# Nanobody variants against bacterial L-dopachrome isomerase

The starting design was a nanobody that sat against bacterial L-dopachrome isomerase using all three CDR loops, chiefly CDR3. Every structure and outcome described here was computed, and none was measured.

Target sequence: MPYLKLNTNTPITDEKSSPLLAEMSQLMAKETGKSERYVMVELASGKPMLFGGSDKPLAYLECKSIGLSGAQARSLSTSLSRLLEKELSIPPDRVYIEFSNCPAELWGWNGSTFG

Starting design: EVQLVESGGRLVRTGGSLRLSCAASGYISKFADMGWFRQAPGKEREVVAAIDGPLGDTWYADSVKGRFTISRDNAKNTVYLQMNSLKPEDTAVYYCARTREFQGLQTLPEEYDYWGQGTQVTVSS

The predicted pose of the binder on its target:
């Protein structure tokens, strides 16, 4: 039920996608203190994108979780930006992350909700 | 008002076994995560085991894997910690805790909302 989507204009090969998804999933579990069993991660690469009128490397992330705190968001903003710089050479000042704190009753799973 | 009350802590010999209980009163979501934490003198409070509401899925610290078992009885609103093959390093005050709502098998103490007063476990040589 932590969910992370990475959107980027950077092309990512199939060979690099699997290890990157694994790192994203493990980072989410570590930073939220939640079981990776409930973590979902998604990657959309090679997209046409502009930021500030420029198509230099950039990313937009959607990060959602039940009970996501401001402290977790601040920590994740740092650690996710570092991951993208290390793995994709995307500058941190060209990364937007949208964080959402979701109520458990509005998170569907297995034909019901968590609330 | 939510209250959690631990019981079962006592002095036991190395290699012994002990079962802790944590009874809850008041309203807590049946989906909430439940955990056992411990704090030894001069150390930080650490997670020992956790169990989630939806699946009954469990998590254990490496130091207790294979020796401790967390379980629950939803009808009695009670969570248990079975502790086997006890060692002197297991000596601590044991706390039960619950989150307000489902948190995905939470292991961070700062994310837990309700805490018991603790029960002392002492393991002698």
């Amino acid at each position: 039920m932590p969910y992370l989507k990475l959107n980027t204009n950077t092309p990512i090969t199939d060979e690099k996608s699997s290890p990157l998804l694994a790192e994203m999933s493990q980072l989410m579990a570590k930073e939220t203190g939640k079981s990776e069993r409930y973590v979902m991660v998604e990657l959309a690469s090679g997209k046409p994108m502009l930021f500030g009128g420029s198509d230099k490397p950039l990313a937009y992330l959607e990060c959602k979780s039940i009970g996501l705190s401001g402290a977790q968001a601040r920590s994740l903003s740092t650690s996710l930006s570092r991951l993208l710089e290390k793995e994709l050479s995307i500058p941190p000042d060209r990364v937007y992350i949208e964080f959402s704190n979701c109520p458990a009753e509005l998170w569907g799973w297995n034909g019901s909700t968590f609330g | 008002e939510v209250q959690l009350v631990e019981s079962g802590g006592r002095l036991v010999r190395t290699g012994g076994s002990l079962r802790l209980s944590c009874a809850a009163s008041g309203y807590i979501s049946k989906f909430a995560d439940m955990g056992w934490f411990r704090q030894a003198p001069g150390k930080e409070r650490e997670v020992v085991a956790a169990i989630d509401g939806p699946l009954g899925d469990t998590w254990y610290a490496d130091s207790v894997k294979g020796r401790f078992t967390i379980s629950r009885d939803n009808a009695k609103n009670t969570v248990y910690l079975q502790m086997n093959s006890l060692k002197p390093e297991d000596t601590a005050v044991y706390y039960c805790a619950r989150t307000r709502e489902f948190q995905g098998l939470q292991t961070l103490p700062e994310e837990y909302d309700y805490w018991g007063q603790g029960t002392q476990v002492t393991v002698s040589s």

Numbering runs sequentially along each chain, without an antibody scheme. CDR3 followed the target's Thr32 to Ser35 and reached its Tyr38, Ile66, Ala104 and Phe114. CDR2 met the target's Arg37, Tyr38 and Trp109, while CDR1 lay against its Phe114 and Gly115. Each candidate made one edit to the baseline, the best binder up to that point.

## Glycine in place of Leu55

Glycine in place of Leu55 ranked far lower. This CDR2 leucine had rested on the target's Tyr38 and Trp109, and without it no reliable pose emerged. Glycine removes nonpolar bulk and loosens the backbone, and either may have mattered.

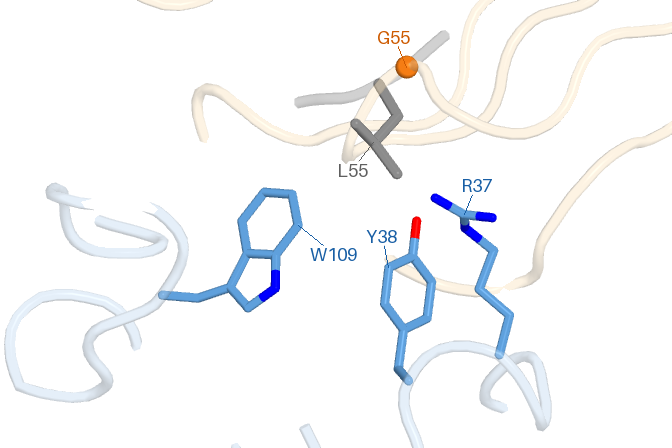
Glycine (orange) in place of Leu55 (gray), with target Arg37, Tyr38 and Trp109 (blue). Only one of the repeated predictions is pictured each time, with dashes for its possible hydrogen bonds; a bond that most other predictions lack is treated as absent in the text.

## Histidine in place of Phe102

The calculation strongly disfavored histidine in place of Phe102. The CDR3 phenyl ring had lain against the target's Tyr38 and Phe114, whereas the candidate could not be placed confidently. A smaller, more polar ring probably suited these aromatic neighbors poorly.

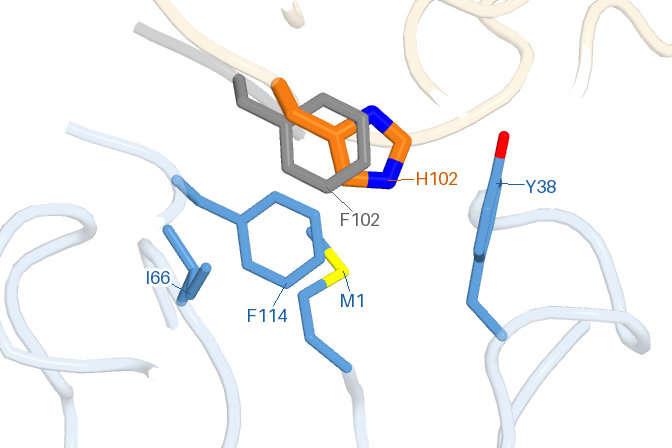
Histidine in place of Phe102, with target Met1, Tyr38, Ile66 and Phe114.

## Tyrosine in place of Phe31

Tyrosine in place of Phe31 was predicted to be harmful. The CDR1 phenylalanine had covered the target's Phe114 and Gly115. Adding a hydroxyl left the pose uncertain, perhaps because that group lacked room or a partner.

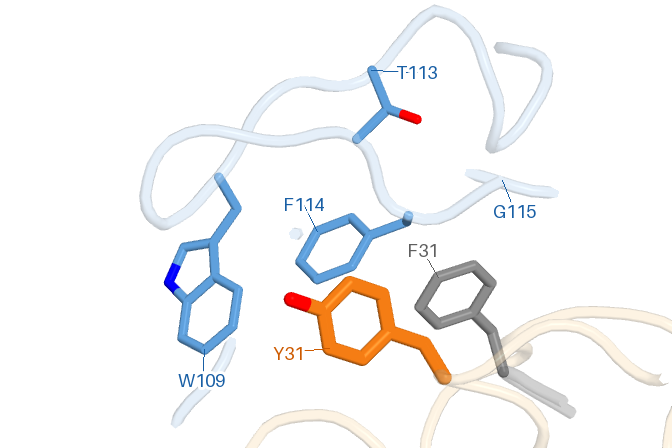
Tyrosine in place of Phe31, with target Trp109, Thr113, Phe114 and Gly115.

## Phenylalanine in place of Leu108

Phenylalanine in place of Leu108 ranked higher and entered the baseline. Leucine had met only the target's Gly33, but the ring also covered Glu31 and Thr32 at a helix end, a broader fit that plausibly explained the gain. Elsewhere, binder Asp52 gained packing against target Tyr38, and binder Phe102 against target Met1.

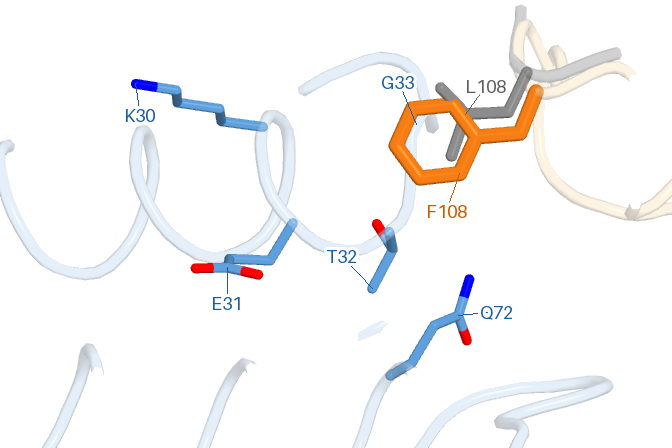
Phenylalanine in place of Leu108, with target Lys30 to Gly33 and Gln72.

## Serine in place of Phe108

Serine in place of Phe108 was strongly disfavored. The ring's contact with target Glu31 to Gly33 gave way to an unresolved pose. A small polar side chain presumably could not cover that surface.

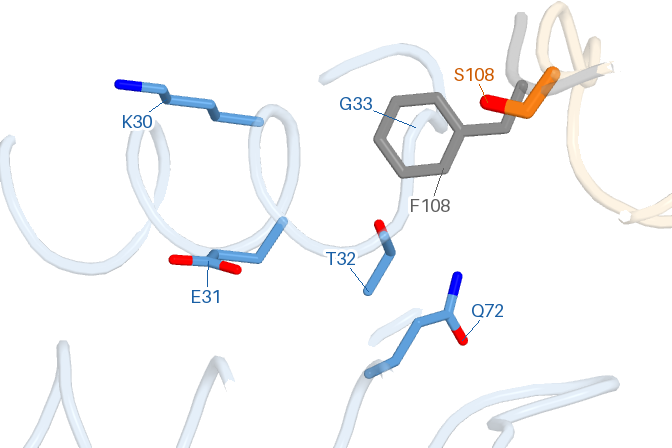
Serine in place of Phe108, with target Lys30 to Gly33 and Gln72.

## Serine in place of Glu111

Serine in place of Glu111 was predicted to be helpful and was kept. The CDR3 glutamate had only grazed the target's Gly67, Ser69 and Gln72, and serine just brushed Gln72. Such faint contacts did not explain the gain.

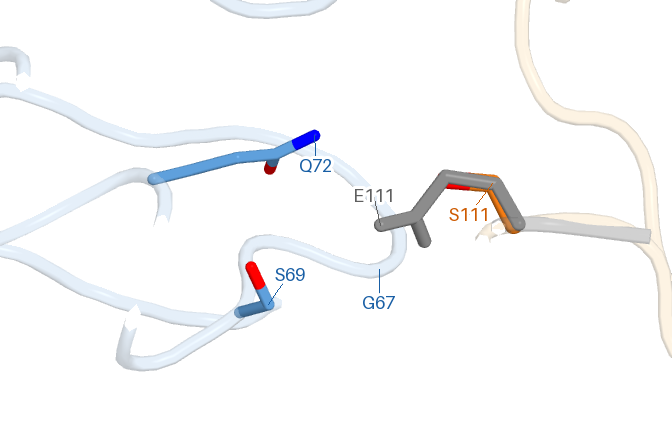
Serine in place of Glu111, with target Gly67, Ser69 and Gln72.

## Arginine in place of Phe102

With arginine in place of Phe102, the design ranked far lower. Phenylalanine had nestled among the target's Met1, Tyr38 and Phe114, while arginine yielded no dependable pose. A flexible, charged side chain was probably a poor match for this largely nonpolar patch.

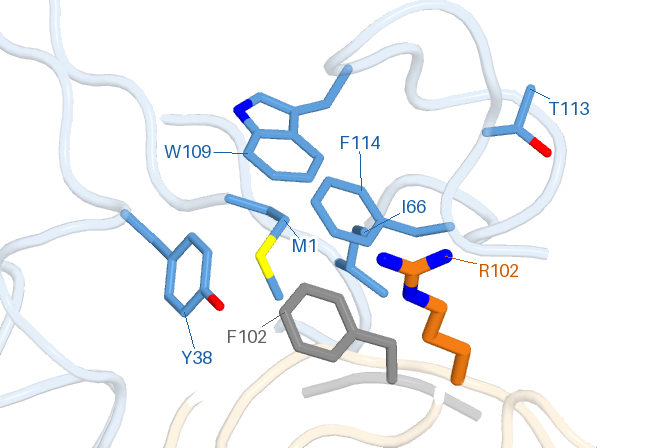
Arginine in place of Phe102, with target Met1, Tyr38, Ile66, Trp109, Thr113 and Phe114.

## Valine in place of Glu101

Valine in place of Glu101 was predicted to be harmless, but offered no gain and was not kept. The CDR3 glutamate had touched the target's Ile66 and Ala104 and hydrogen-bonded to the latter's backbone. Valine retained only the Ala104 packing, suggesting that the other contacts were dispensable.

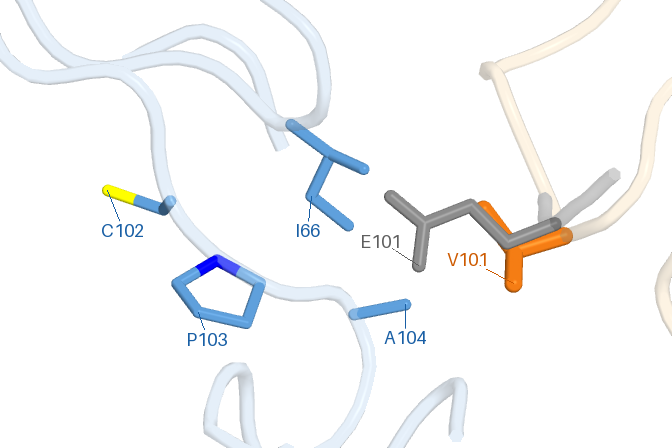
Valine in place of Glu101, with target Ile66, Cys102, Pro103 and Ala104.

## Tryptophan in place of Phe102

Tryptophan in place of Phe102 was predicted to be very harmful. Like phenylalanine, it met the target's Met1, Tyr38 and Phe114, and binder Asp57 even gained a hydrogen bond to target Tyr38. The contacts did not explain the drop, though alongside histidine and arginine it suggested a site selective for phenylalanine's size and nonpolar character.

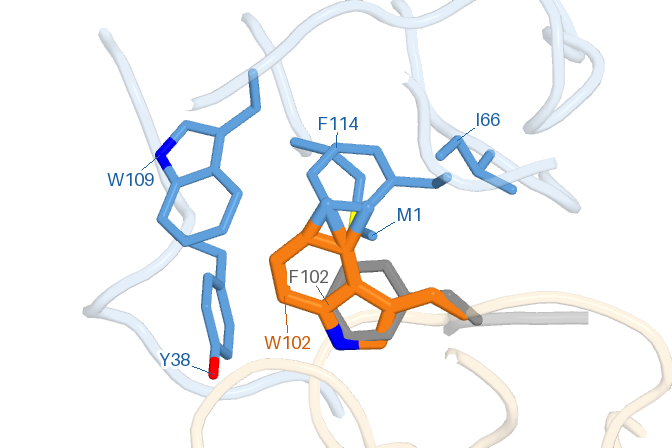
Tryptophan in place of Phe102, with target Met1, Tyr38, Ile66, Trp109 and Phe114.

## Glycine in place of Leu105

Glycine in place of Leu105 ranked about level, so the baseline stood. The CDR3 leucine had leaned on the target's Ser35, whereas glycine merely skimmed Gly33 to Ser35. That packing apparently contributed little.

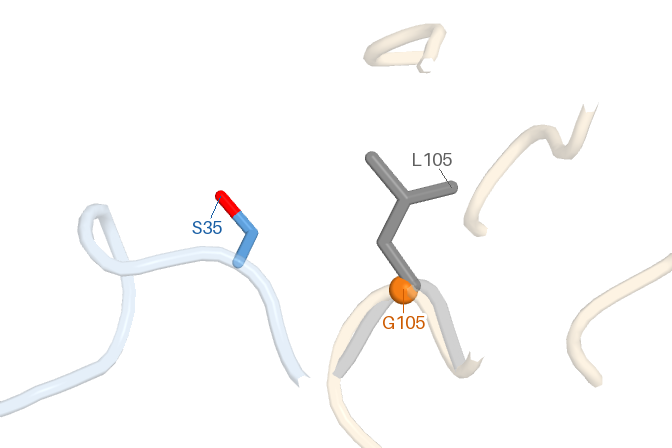
Glycine in place of Leu105, with target Ser35.

## Glutamate in place of Leu105

Glutamate in place of Leu105 ranked far lower. Where leucine had touched the target's Ser35, no trustworthy pose remained. Since glycine was tolerated, the added charge was a likelier cause than the missing leucine.

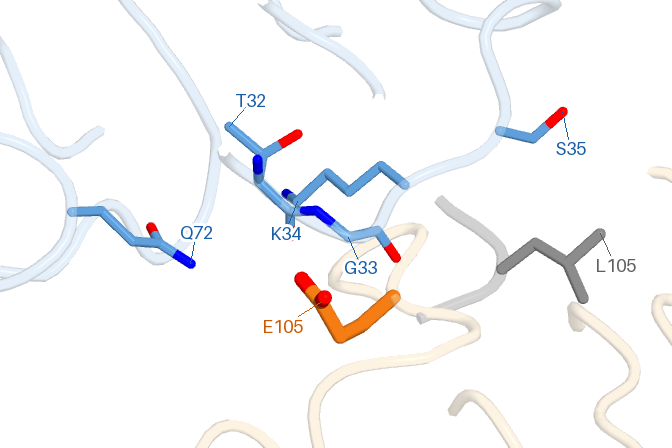
Glutamate in place of Leu105, overlaid on the baseline pose, with target Thr32 to Ser35 and Gln72.

## Leucine in place of Phe108

The calculation disfavored a return to leucine in place of Phe108. Leucine reached the target's Thr32 and Gly33 but lost Glu31, supporting the idea that the ring's breadth mattered.

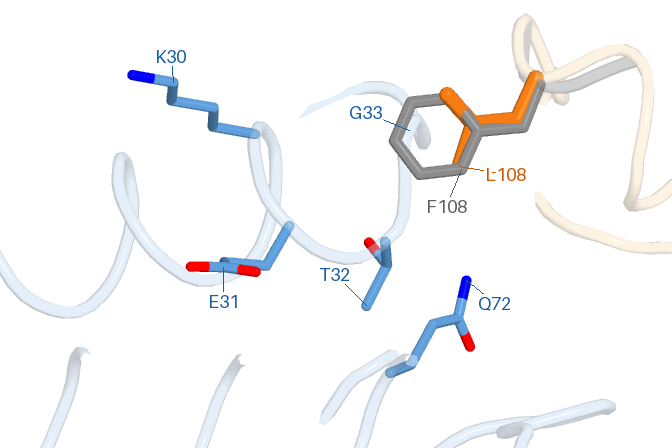
Leucine in place of Phe108, with target Lys30 to Gly33 and Gln72.

## Aspartate in place of Leu105

Aspartate in place of Leu105 was predicted to be severely harmful. Leucine's contact with target Ser35 again gave way to an uncertain pose. Acids of both lengths had now fared badly, possibly because a carboxylate sat poorly near the target loop's backbone carbonyls.

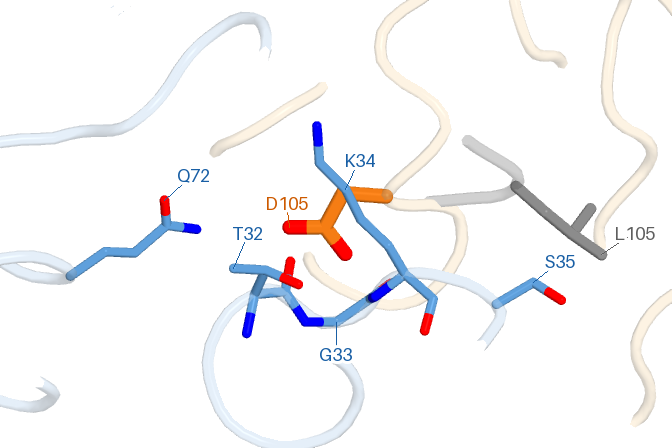
Aspartate in place of Leu105, overlaid on the baseline pose, with target Thr32 to Ser35 and Gln72.

## Serine in place of Gln106

Serine in place of Gln106 ranked lower. The CDR3 glutamine had hydrogen-bonded to the backbone of target Thr32. Serine, probably too short to span that gap, made only glancing contact with target Gly33.

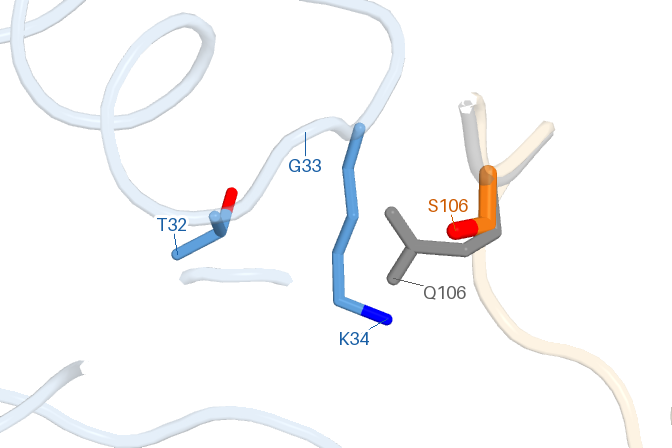
Serine in place of Gln106, with target Thr32, Gly33 and Lys34.

## Glycine in place of Asp52

Glycine in place of Asp52 was disfavored. The CDR2 aspartate had hydrogen-bonded to the target's Tyr38, while glycine made no consistent contact. Binder Leu55 also lost its packing on that tyrosine, and a new hydrogen bond to it from binder Asp57 apparently did not compensate.

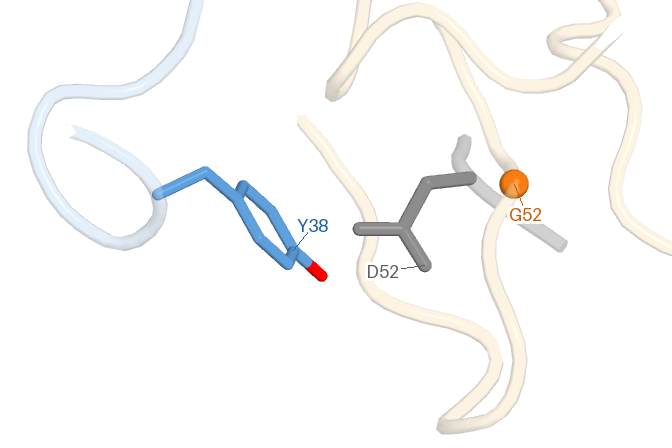
Glycine in place of Asp52, with target Tyr38.

## Isoleucine in place of Leu55

The calculation favored isoleucine in place of Leu55, and the edit was carried forward. Leucine had contacted the target's Arg37, Tyr38 and Trp109, yet isoleucine touched only Arg37, so the contacts did not account for the gain. Branching near the backbone may have steadied CDR2, which would also fit glycine's poor result.

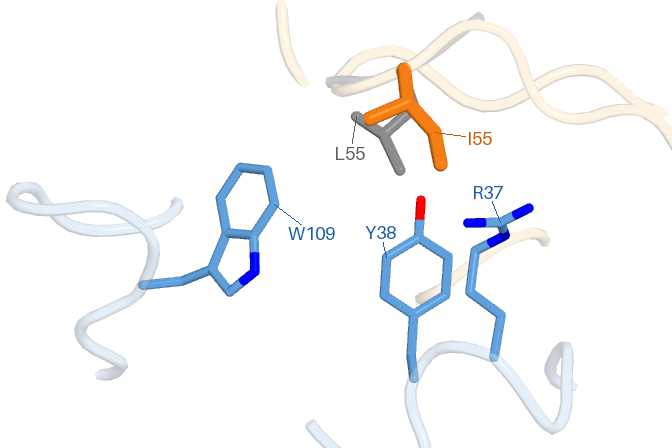
Isoleucine in place of Leu55, with target Arg37, Tyr38 and Trp109.

## Phenylalanine in place of Gln103

Phenylalanine in place of Gln103 ranked far lower. This CDR3 position kept its backbone hydrogen bond to target Lys34 but traded the side-chain one for packing on target Ile66 and Gly67. Binder Phe31 and Ile55 gained contact with target Gly115 and Tyr38, respectively, while binder Pro54 lost target Trp109. The added packing seemingly could not replace the polar bond.

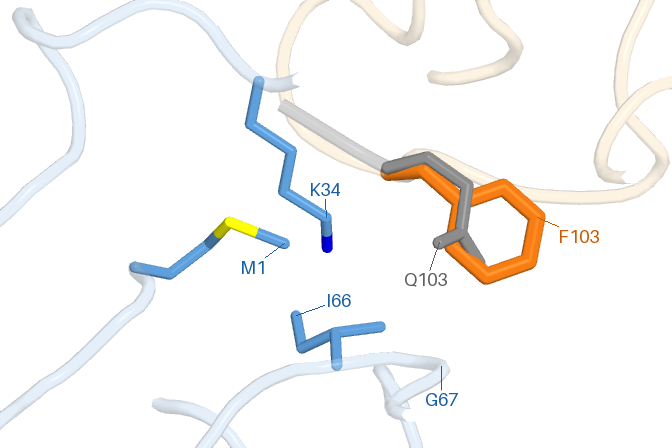
Phenylalanine in place of Gln103, with target Met1, Lys34, Ile66 and Gly67.

## Tyrosine in place of Pro54

Tyrosine in place of Pro54 was predicted to be harmful. Both residues lay against the target's Trp109 and Phe114. Binder Phe31 and Ile55 again picked up target Gly115 and Tyr38, but binder Asp52 lost its packing on Tyr38. Proline's rigidity may have helped to shape CDR2.

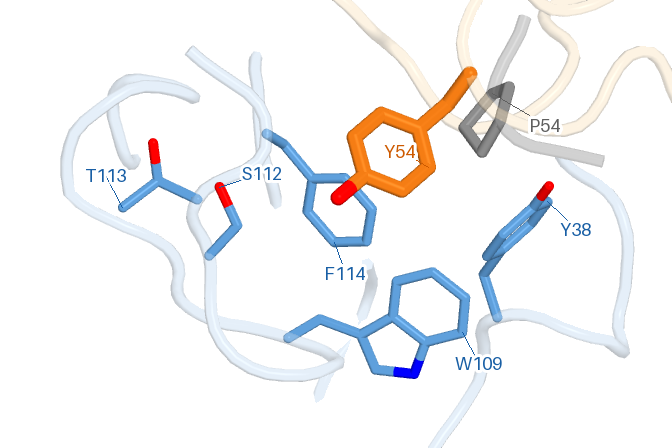
Tyrosine in place of Pro54, with target Tyr38, Trp109 and Ser112 to Phe114.

## The final design and the target's preferences

The best design combined isoleucine in place of Leu55, phenylalanine in place of Leu108 and serine in place of Glu111. It ranked far higher than the start, and its interface was predicted with confidence.

Final design: EVQLVESGGRLVRTGGSLRLSCAASGYISKFADMGWFRQAPGKEREVVAAIDGPIGDTWYADSVKGRFTISRDNAKNTVYLQMNSLKPEDTAVYYCARTREFQGLQTFPESYDYWGQGTQVTVSS

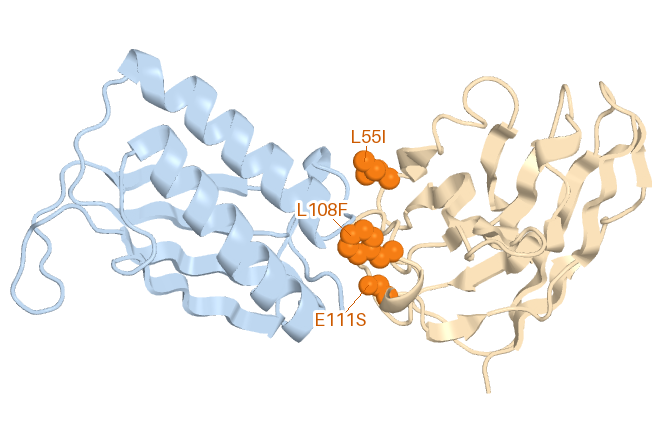
The final complex, with the target pale blue, the binder pale orange and side chains changed from the start as orange spheres.

The predictions favored phenylalanine at three binder positions: 102 against target Met1, Tyr38 and Phe114, 108 across target Glu31 to Gly33, and 31 on target Phe114. They also favored hydrogen bonds from binder Asp52, Gln103 and Gln106 to the target's Tyr38, Lys34 and Thr32 backbone, respectively. In the binder, proline was preferred at 54, isoleucine at 55 and serine at 111.

Binder Asp57 formed a salt bridge with target Arg37, and binder Gly104 and Thr107 made backbone hydrogen bonds with target Ser35 and Gly33, but no edit tested these positions.

The calculation tolerated valine at binder position 101 and glycine at 105. It disfavored acids at 105, glycine at 52 or 55, tyrosine at 31 or 54, phenylalanine at 103, smaller side chains at 106 or 108, and every replacement tried for Phe102.